A phenylalanine sits on a helix of our target, just a turn away from an aspartate, so that a greasy ring and a negative charge share one small stretch of surface. The target is a head-tail joining protein from Candidatus Desulfatibia profunda, possibly just one domain of it. Every structure and binding effect we discuss is a computed prediction, and nothing has been measured.

Here is the target: MTFSSQLTTDLAVFFNTDEFAETVIYTATGGIAASITAIVTREGEGQEPYVRGIFTATALVLVKKSEVATPRHGDIYAFDSQTWEHDPGRGVVYEDAQLYEVALRRVD

And here is the starting design, a helical minibinder of 72 residues: DEELEEQAEIYGEIFSKIARNRDFDDIFERIRTNFSPERLRELSAILEKYRDNSRLRRAYRKLQRVIDAVLQ

Here is the predicted structure of the unmutated complex.
């Protein structure tokens, strides 16, 4: 068994929308909307430090590289009946061999 | 060795998000439903690599308590 075969099987469990993940509609910059699965962490409006007295809803999405190959500014994520964009200031906050974690901010 | 470290990092990140996003009872039910006792022992060994990691320690403690409860 290759080292990535076991991990791939476990990823299918973790990214099962009946268990830990959610369906998110991902649109790569200049691309077509596609349904992906993501583990979403919602940070909320009141959890950011006060900088200018403006609160913006933020979230993090943990996604598979097989579904989000090249995360970049301009990418759009849809969930919670809202539109979220790849945060230009934070962007990709974590990466490993299988996953990206991308910081998002809500588009009002 | 490098494979184990890479796997542990990937699982650590997933587990930290699960622990942050869900309460004990929800995690318990989903873990019990999806993983055999043998697999849970393997995952517990992976989690041990994060016992002293300051960023992940709270997530480690929560998930380890869940796994222990399931394996009881």
């Amino acid at each position: 068994m290759t080292f990535s075969s076991q991990l791939t099987t476990d990823l299918a469990v973790f990214f099962n929308t009946d268990e830990f993940a959610e369906t998110v509609i991902y649109t790569a910059t200049g691309g077509i909307a596609a349904s992906i699965t993501a583990i979403v962490t919602r940070e909320g409006e009141g959890q950011e430090p006060y900088v200018r007295g403006i609160f913006t809803a933020t979230a993090l999405v943990l996604v598979k590289k097989s579904e989000v190959a090249t995360p970049r500014h301009g990418d759009i994520y849809a969930f919670d009946s809202q539109t979220w964009e790849h945060d230009p200031g934070r962007g990709v906050v974590y990466e490993d061999a299988q996953l990206y974690e991308v910081a998002l901010r809500r588009v009002d | 060795d490098e494979e184990l470290e890479e796997q542990a990092e990937i699982y650590g990140e997933i587990f930290s998000k699960i622990a942050r996003n869900r309460d004990f009872d929800d995690i318990f039910e989903r873990i019990r439903t999806n993983f055999s006792p043998e697999r849970l022992r393997e995952l517990s060994a992976i989690l041990e690599k994060y016992r002293d990691n300051s960023r992940l320690r709270r997530a480690y403690r929560k998930l380890q308590r869940v796994i222990d409860a399931v394996l009881q």

That ring is the target's Phe14, and the aspartate is Asp10. Nearby lie a loop carrying Glu19 and Phe20, and strands carrying Thr41, Tyr94 and Glu101. The binder lays its first helix across this site. In each round we mutate the binder and compare the result with the template, meaning the best design so far.

Round one makes K17R and R22F. Lys17, in the first helix, forms a salt bridge with the target's Glu101. Arg22, in the following loop, rests on the target's Phe20 and hydrogen-bonds to the Glu19 backbone. The pair is computed to be favorable and becomes the template. Arg17 keeps the bridge, while Phe22 gives up the hydrogen bond and stays on Phe20. Ring against ring is a plausible gain, though either mutation could be responsible.

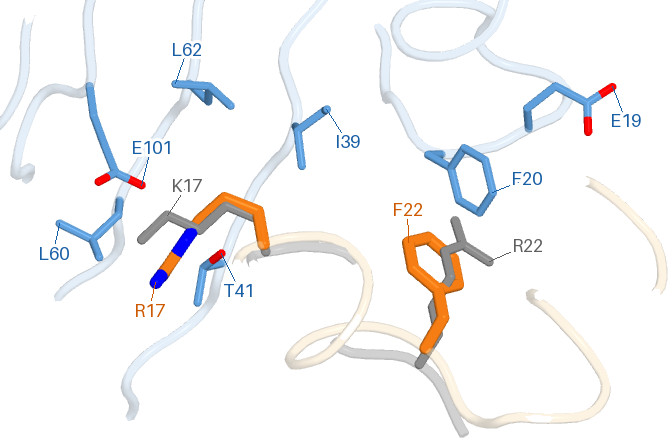
K17R and R22F near the target's Glu101, Glu19 and Phe20, with old side chains gray, new ones orange and target residues blue. The close-ups each come from a single predicted structure, whose polar contacts are dashed; the discussion ignores those that don't recur across predictions.

Next come F22L and L43M. Phe22 lies against the target's Phe20, and Leu43, in the third helix, only grazes Asp10. The score hardly moves, so the template stays. Leu22 still covers Phe20, and Met43 brushes Phe14. Perhaps a sizable hydrophobic group at position 22 is enough, aromatic or not.

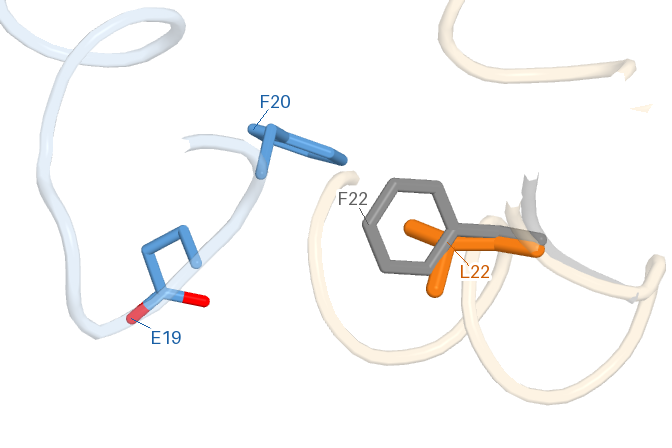
F22L beside the target's Glu19 and Phe20.

Round three tries Q7Y and R20Q, both in the first helix, where Gln7 touches the target's Phe3 and Arg20 its Thr41. The calculation is indifferent, and we keep neither. Tyr7 spreads over Phe3, Ser4 and Leu7, and Gln20 still meets Thr41. Covering more surface does not automatically help.

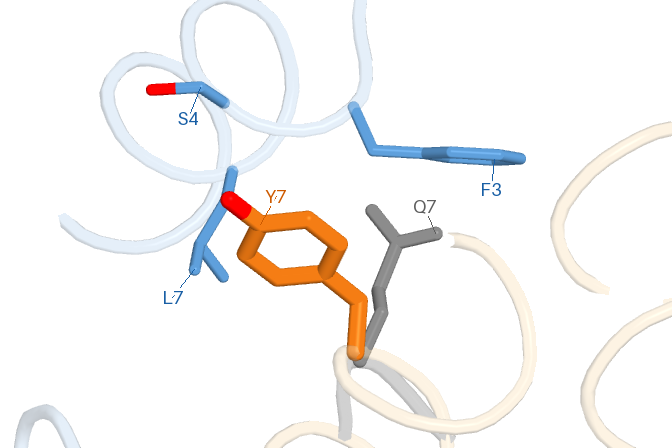
Q7Y with the target's Phe3, Ser4 and Leu7.

Now take E13K by itself. The binder's Glu13 leans on the target's Leu62 and Tyr94, close to the like charge of Glu101. This mutation is expected to enhance affinity, and we carry it forward. Lys13 retains the packing and forms a salt bridge with Glu101. The likely reason is that repulsion has become attraction, while the lysine's long carbon chain still suits the hydrophobic neighbors.

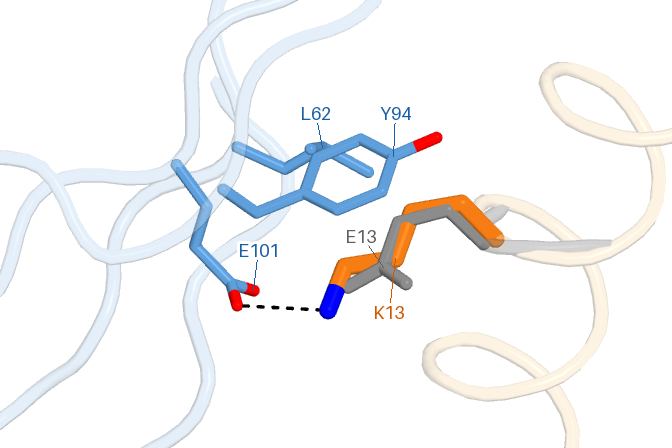
E13K among the target's Leu62, Tyr94 and Glu101.

Round five makes E3Y near the binder's amino terminus, where Glu3 has only a glancing contact with the target's Ser4. Predicted affinity is essentially unchanged, and so is the template. Tyr3 does reach the target's Phe3, but a contact at the end of a helix may be too exposed to matter.

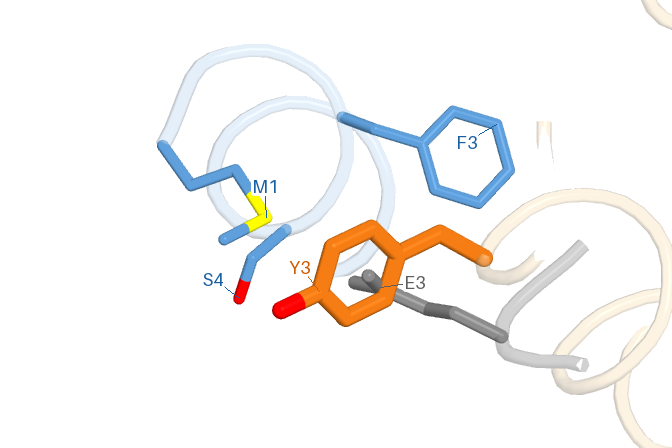
E3Y near the target's Met1, Phe3 and Ser4.

We turn to F22M and R30V. Phe22 sits on the target's Phe20, while Arg30, from the second helix, lies along Glu19 and Phe20 and hydrogen-bonds to the Glu19 backbone. This design is inferior by the score and is dropped. Both replacements keep their packing partners, but valine cannot make that bond. Losing it, along with a positive charge beside an acidic loop, may be the cost, though Met22 could contribute.

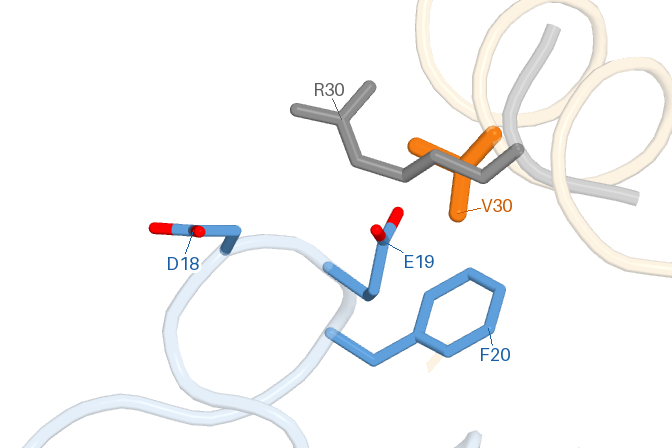
R30V at the target's Asp18, Glu19 and Phe20.

Round seven combines E3D and Q7E. Glu3 skims the target's Ser4, and Gln7 rests on its Phe3. The result is level with the template, which we retain. Asp3 now touches the target's Thr2, and Glu7 makes only faint contact with Phe3, Ser4 and Leu7. This edge of the interface seems tolerant.

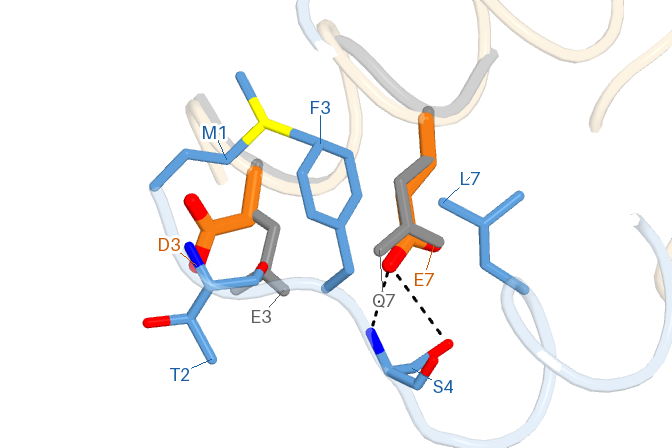
Q7E and E3D alongside the target's Thr2, Phe3, Ser4 and Leu7.

Then we have T33K in the second helix and V70I in the fourth. Neither original residue has a lasting contact with the target. The calculation favors the pair, giving us a new template. Lys33 reaches the target's Glu19 to form a salt bridge, while Ile70 remains off the interface. Elsewhere, the binder's Ile31 settles on Phe20 and its Gln7 hydrogen-bonds to the Phe3 backbone. The bridge is an appealing explanation, but an indirect effect of Ile70 is also possible.

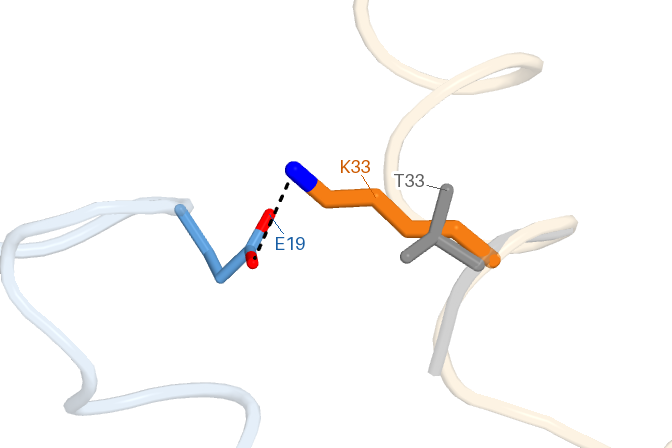
T33K and the target's Glu19.

Round nine brings I10L and F35I. Ile10, in the first helix, nestles against the target's Leu7, Asp96 and Gln98. Phe35, in the loop after the second helix, covers Asp10, Val13 and Phe14. Together they are expected to reduce affinity sharply, and both are discarded. Leu10 keeps its partners and adds Leu99, but Ile35 no longer reaches Asp10, and the binder's Ile18 slips off Phe14. Poorer packing around that ring may be to blame.

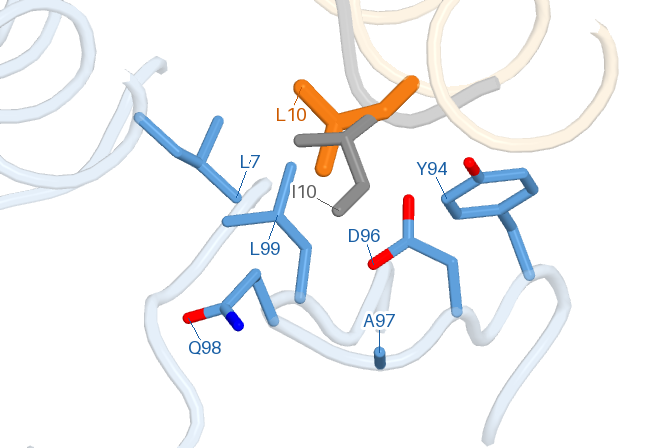
I10L among the target's Leu7, Asp96, Gln98 and Leu99.

What about R30K alone? Arg30 packs along the target's Glu19 and Phe20 and donates a hydrogen bond to the Glu19 backbone. The calculation finds little to choose between them, so arginine stays. Lysine reproduces those contacts, suggesting that either long, positive side chain can serve.

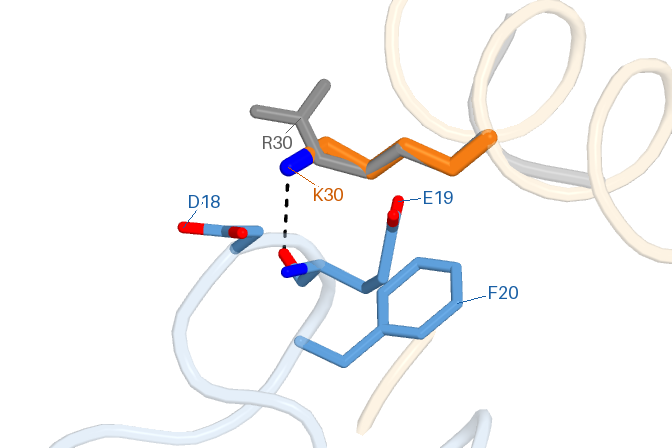
R30K by the target's Asp18, Glu19 and Phe20.

Round eleven makes F15A and I18A in the first helix. The binder's Phe15 touches the target's Phe14, and Ile18 spans Phe14 and Phe20. This is computed to be highly unfavorable, and the template stands. Ala15 loses touch with the target, and Ala18 reaches only Phe20. Methyl groups are probably too small to bury Phe14, and the binder's own core may suffer too.

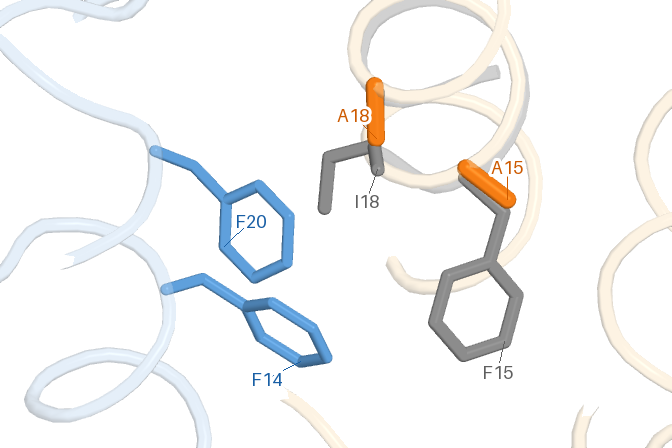
I18A and F15A facing the target's Phe14 and Phe20.

F22Y and F35Y each add a hydroxyl. Phe22 lies on the target's Phe20, and Phe35 on Asp10, Val13 and Phe14. The calculation strongly disfavors the pair, so both phenylalanines remain. Tyr22 gains a hydrogen bond to the Phe20 backbone and Tyr35 gains one to Asp10, but Tyr35 leaves Phe14. The new bonds may not repay the lost packing and the cost of taking polar groups out of water.

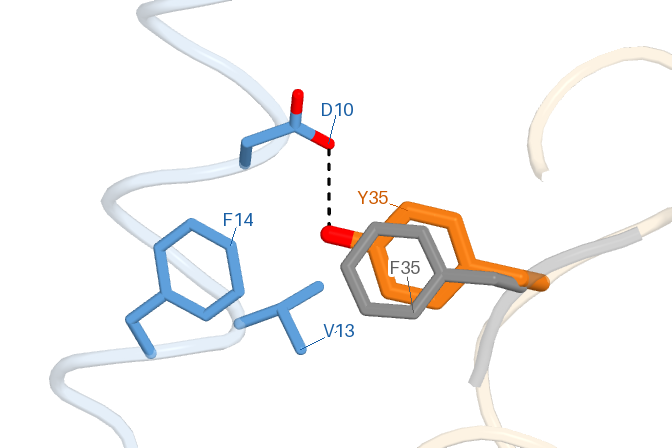
F35Y with the target's Asp10, Val13 and Phe14.

In round thirteen, I27M and I31G alter the second helix. Ile27 just brushes the target's Phe20, and Ile31 packs against it. The score is about the same, and we pass over both. Neither replacement holds a contact with the target, while the binder's Glu9 picks up a backbone hydrogen bond with Tyr94. These isoleucines appear dispensable, although small shifts elsewhere might compensate.

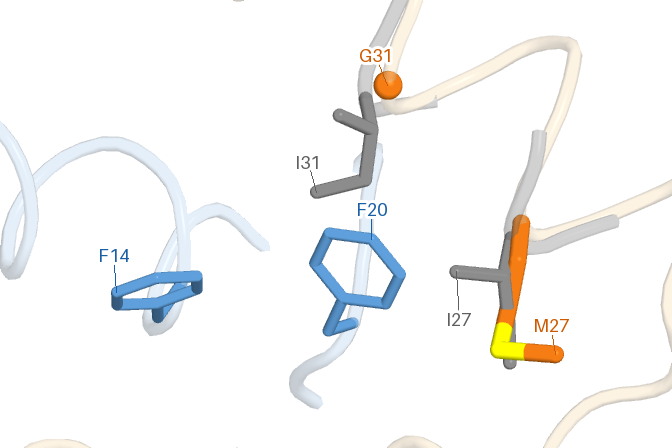
I31G and I27M near the target's Phe14 and Phe20.

Now I10L is paired with R39F. Ile10 contacts the target's Leu7, Asp96 and Gln98, while Arg39, in the third helix, touches Gln6 and forms a salt bridge with Asp10. By the score this design is far inferior, and we leave it behind. Leu10 shifts to Leu11, Gln98 and Leu99. Phe39 spreads across Phe3, Gln6, Leu7 and Asp10, but the bridge is gone. Covering an acid without a countercharge is probably costly, though I10L is also a suspect.

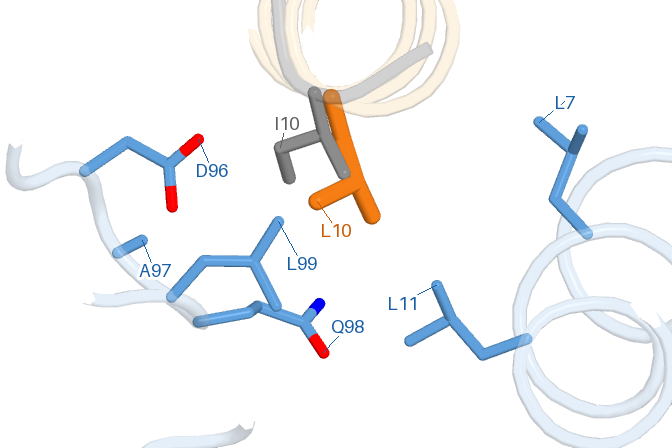
I10L with the target's Leu7, Leu11, Gln98 and Leu99.

Round fifteen tests Q7F and I18M. Gln7 touches the target's Phe3 and Leu7 and hydrogen-bonds to the Phe3 backbone, while Ile18 lies between Phe14 and Phe20. The pair is expected to reduce affinity and is not kept. Phe7 adds contact with Ser4 but loses the hydrogen bond, and Met18 meets the same rings as before. Since position 7 accepted tyrosine in an earlier template, flexible methionine may be the poorer fit, but the contacts don't settle it.

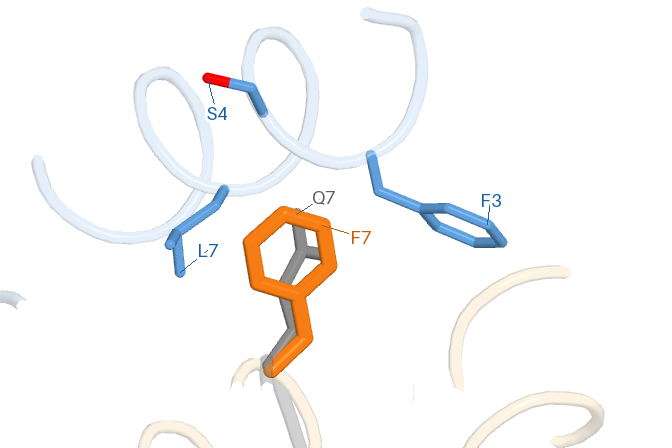
Q7F against the target's Phe3, Ser4 and Leu7.

Consider I10V with F22G. Ile10 sits against the target's Leu7, Asp96 and Gln98, and Phe22 against Phe20. A large drop in affinity is predicted, so the template holds. Val10 keeps those neighbors and adds Leu99, whereas Gly22 has no stable contact. Uncovering Phe20 and loosening the binder's loop could explain this, with the smaller valine perhaps sharing the blame.

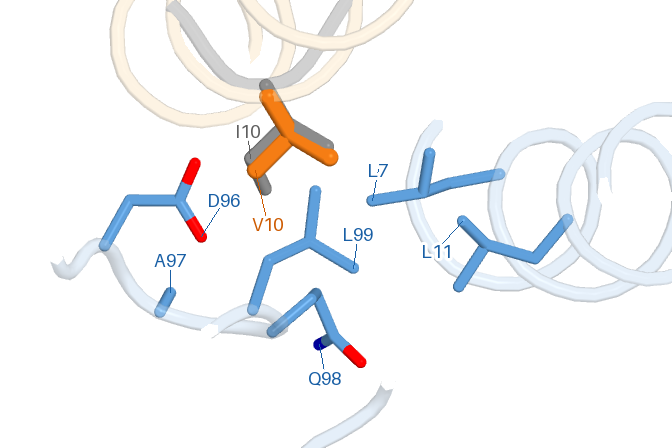
I10V surrounded by the target's Leu7, Asp96, Gln98 and Leu99.

Round seventeen joins E3I to F35A. Glu3 touches the target's Phe3, and Phe35 covers Asp10, Val13 and Phe14. The combination is heavily disfavored by the calculation, and we set it aside. Ile3 stays on Phe3, but Ala35 comes away from the target. The binder also loses the salt bridges from Lys33 to Glu19 and from Arg39 to Asp10. Given how tolerant position 3 has been, Phe35 probably anchors this whole flank.

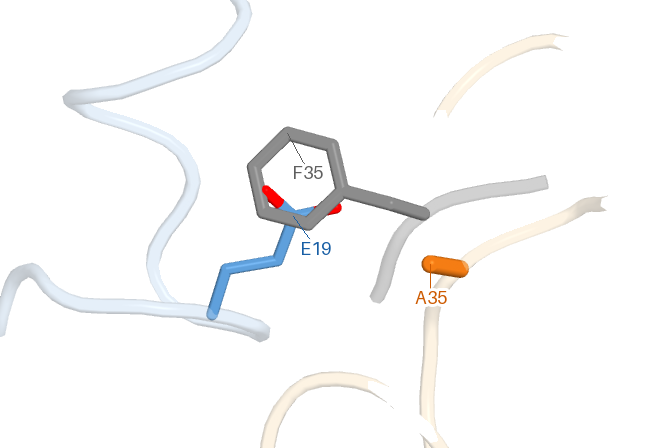
F35A, with the old binder laid onto the new pose and the target's Glu19 drawn.

R30K now returns alongside V66I. Arg30 holds the target's Glu19 backbone and packs on Glu19 and Phe20, while Val66, in the fourth helix, stands clear of the target. This design is superior by the score and becomes the template. Lys30 preserves the contacts, Ile66 makes none, and the binder's Ile46 now meets the target's Phe3. Because R30K alone was neutral, the gain points to V66I or the combination. Better internal packing is one guess, as the mutated residues' contacts offer no explanation.

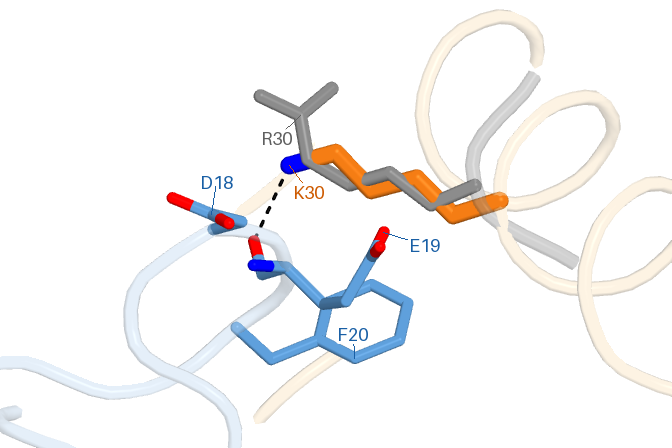
R30K next to the target's Asp18, Glu19 and Phe20.

Round nineteen makes K13A. Lys13 packs against the target's Leu62, Tyr94 and Glu101, forming a salt bridge with that glutamate. The mutation is computed to be unfavorable, and lysine stays. Ala13 touches only Tyr94. Lysine thus seems to do more than relieve repulsion, supplying useful charge and packing of its own.

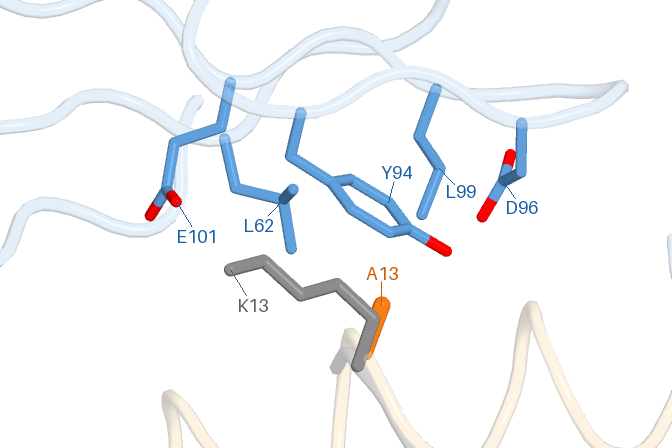
K13A with the target's Leu62, Tyr94 and Glu101.

The best design overall comes from round eighteen and carries E13K, K17R, R22F, R30K, T33K, V66I and V70I. It is far superior to the start by the score, and its interface is predicted with confidence.

Its sequence is: DEELEEQAEIYGKIFSRIARNFDFDDIFEKIRKNFSPERLRELSAILEKYRDNSRLRRAYRKLQRIIDAILQ

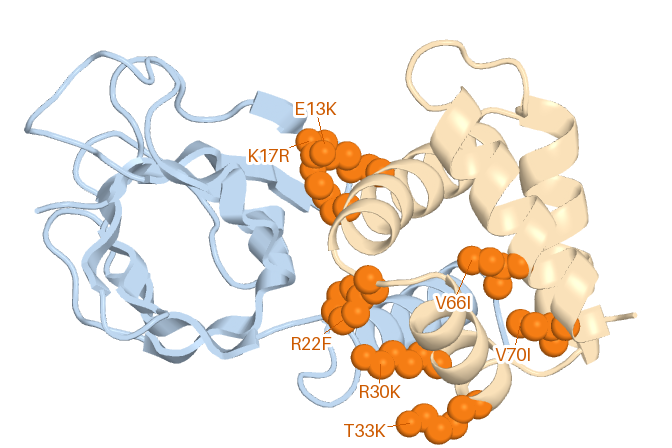
The final complex, with the target pale blue, the binder pale orange and side chains that differ from the start as orange spheres.

So what does this target want? The predictions favor hydrophobic cover for its Phe14 and Phe20, supplied by the binder's Ile14, Ile18, Phe22 and Phe35. Position 22 seems to accept leucine, but every design that replaces Phe35 fares much worse. The same is true of Ile10, against the target's Leu7, although neither position is ever changed alone.

Around that center, the predictions favor long, positive side chains facing the target's acids: Lys13 and Arg17 at Glu101, Lys33 and either lysine or arginine at position 30 by Glu19, and Arg39 at Asp10. The evidence is cleanest for Lys13. The binder's Tyr11 and Asn21 also hydrogen-bond to Asp10 and Thr41 respectively, but go untested.

The calculations argue against placing an acid beside Glu101, shrinking the central hydrophobic residues, adding hydroxyls to both Phe22 and Phe35, or stripping positive charge from beside the target's acids. Extra contact from binder positions 3 and 7 brings no evident predicted gain, while slightly larger hydrophobic residues in the fourth helix may help without touching the target at all.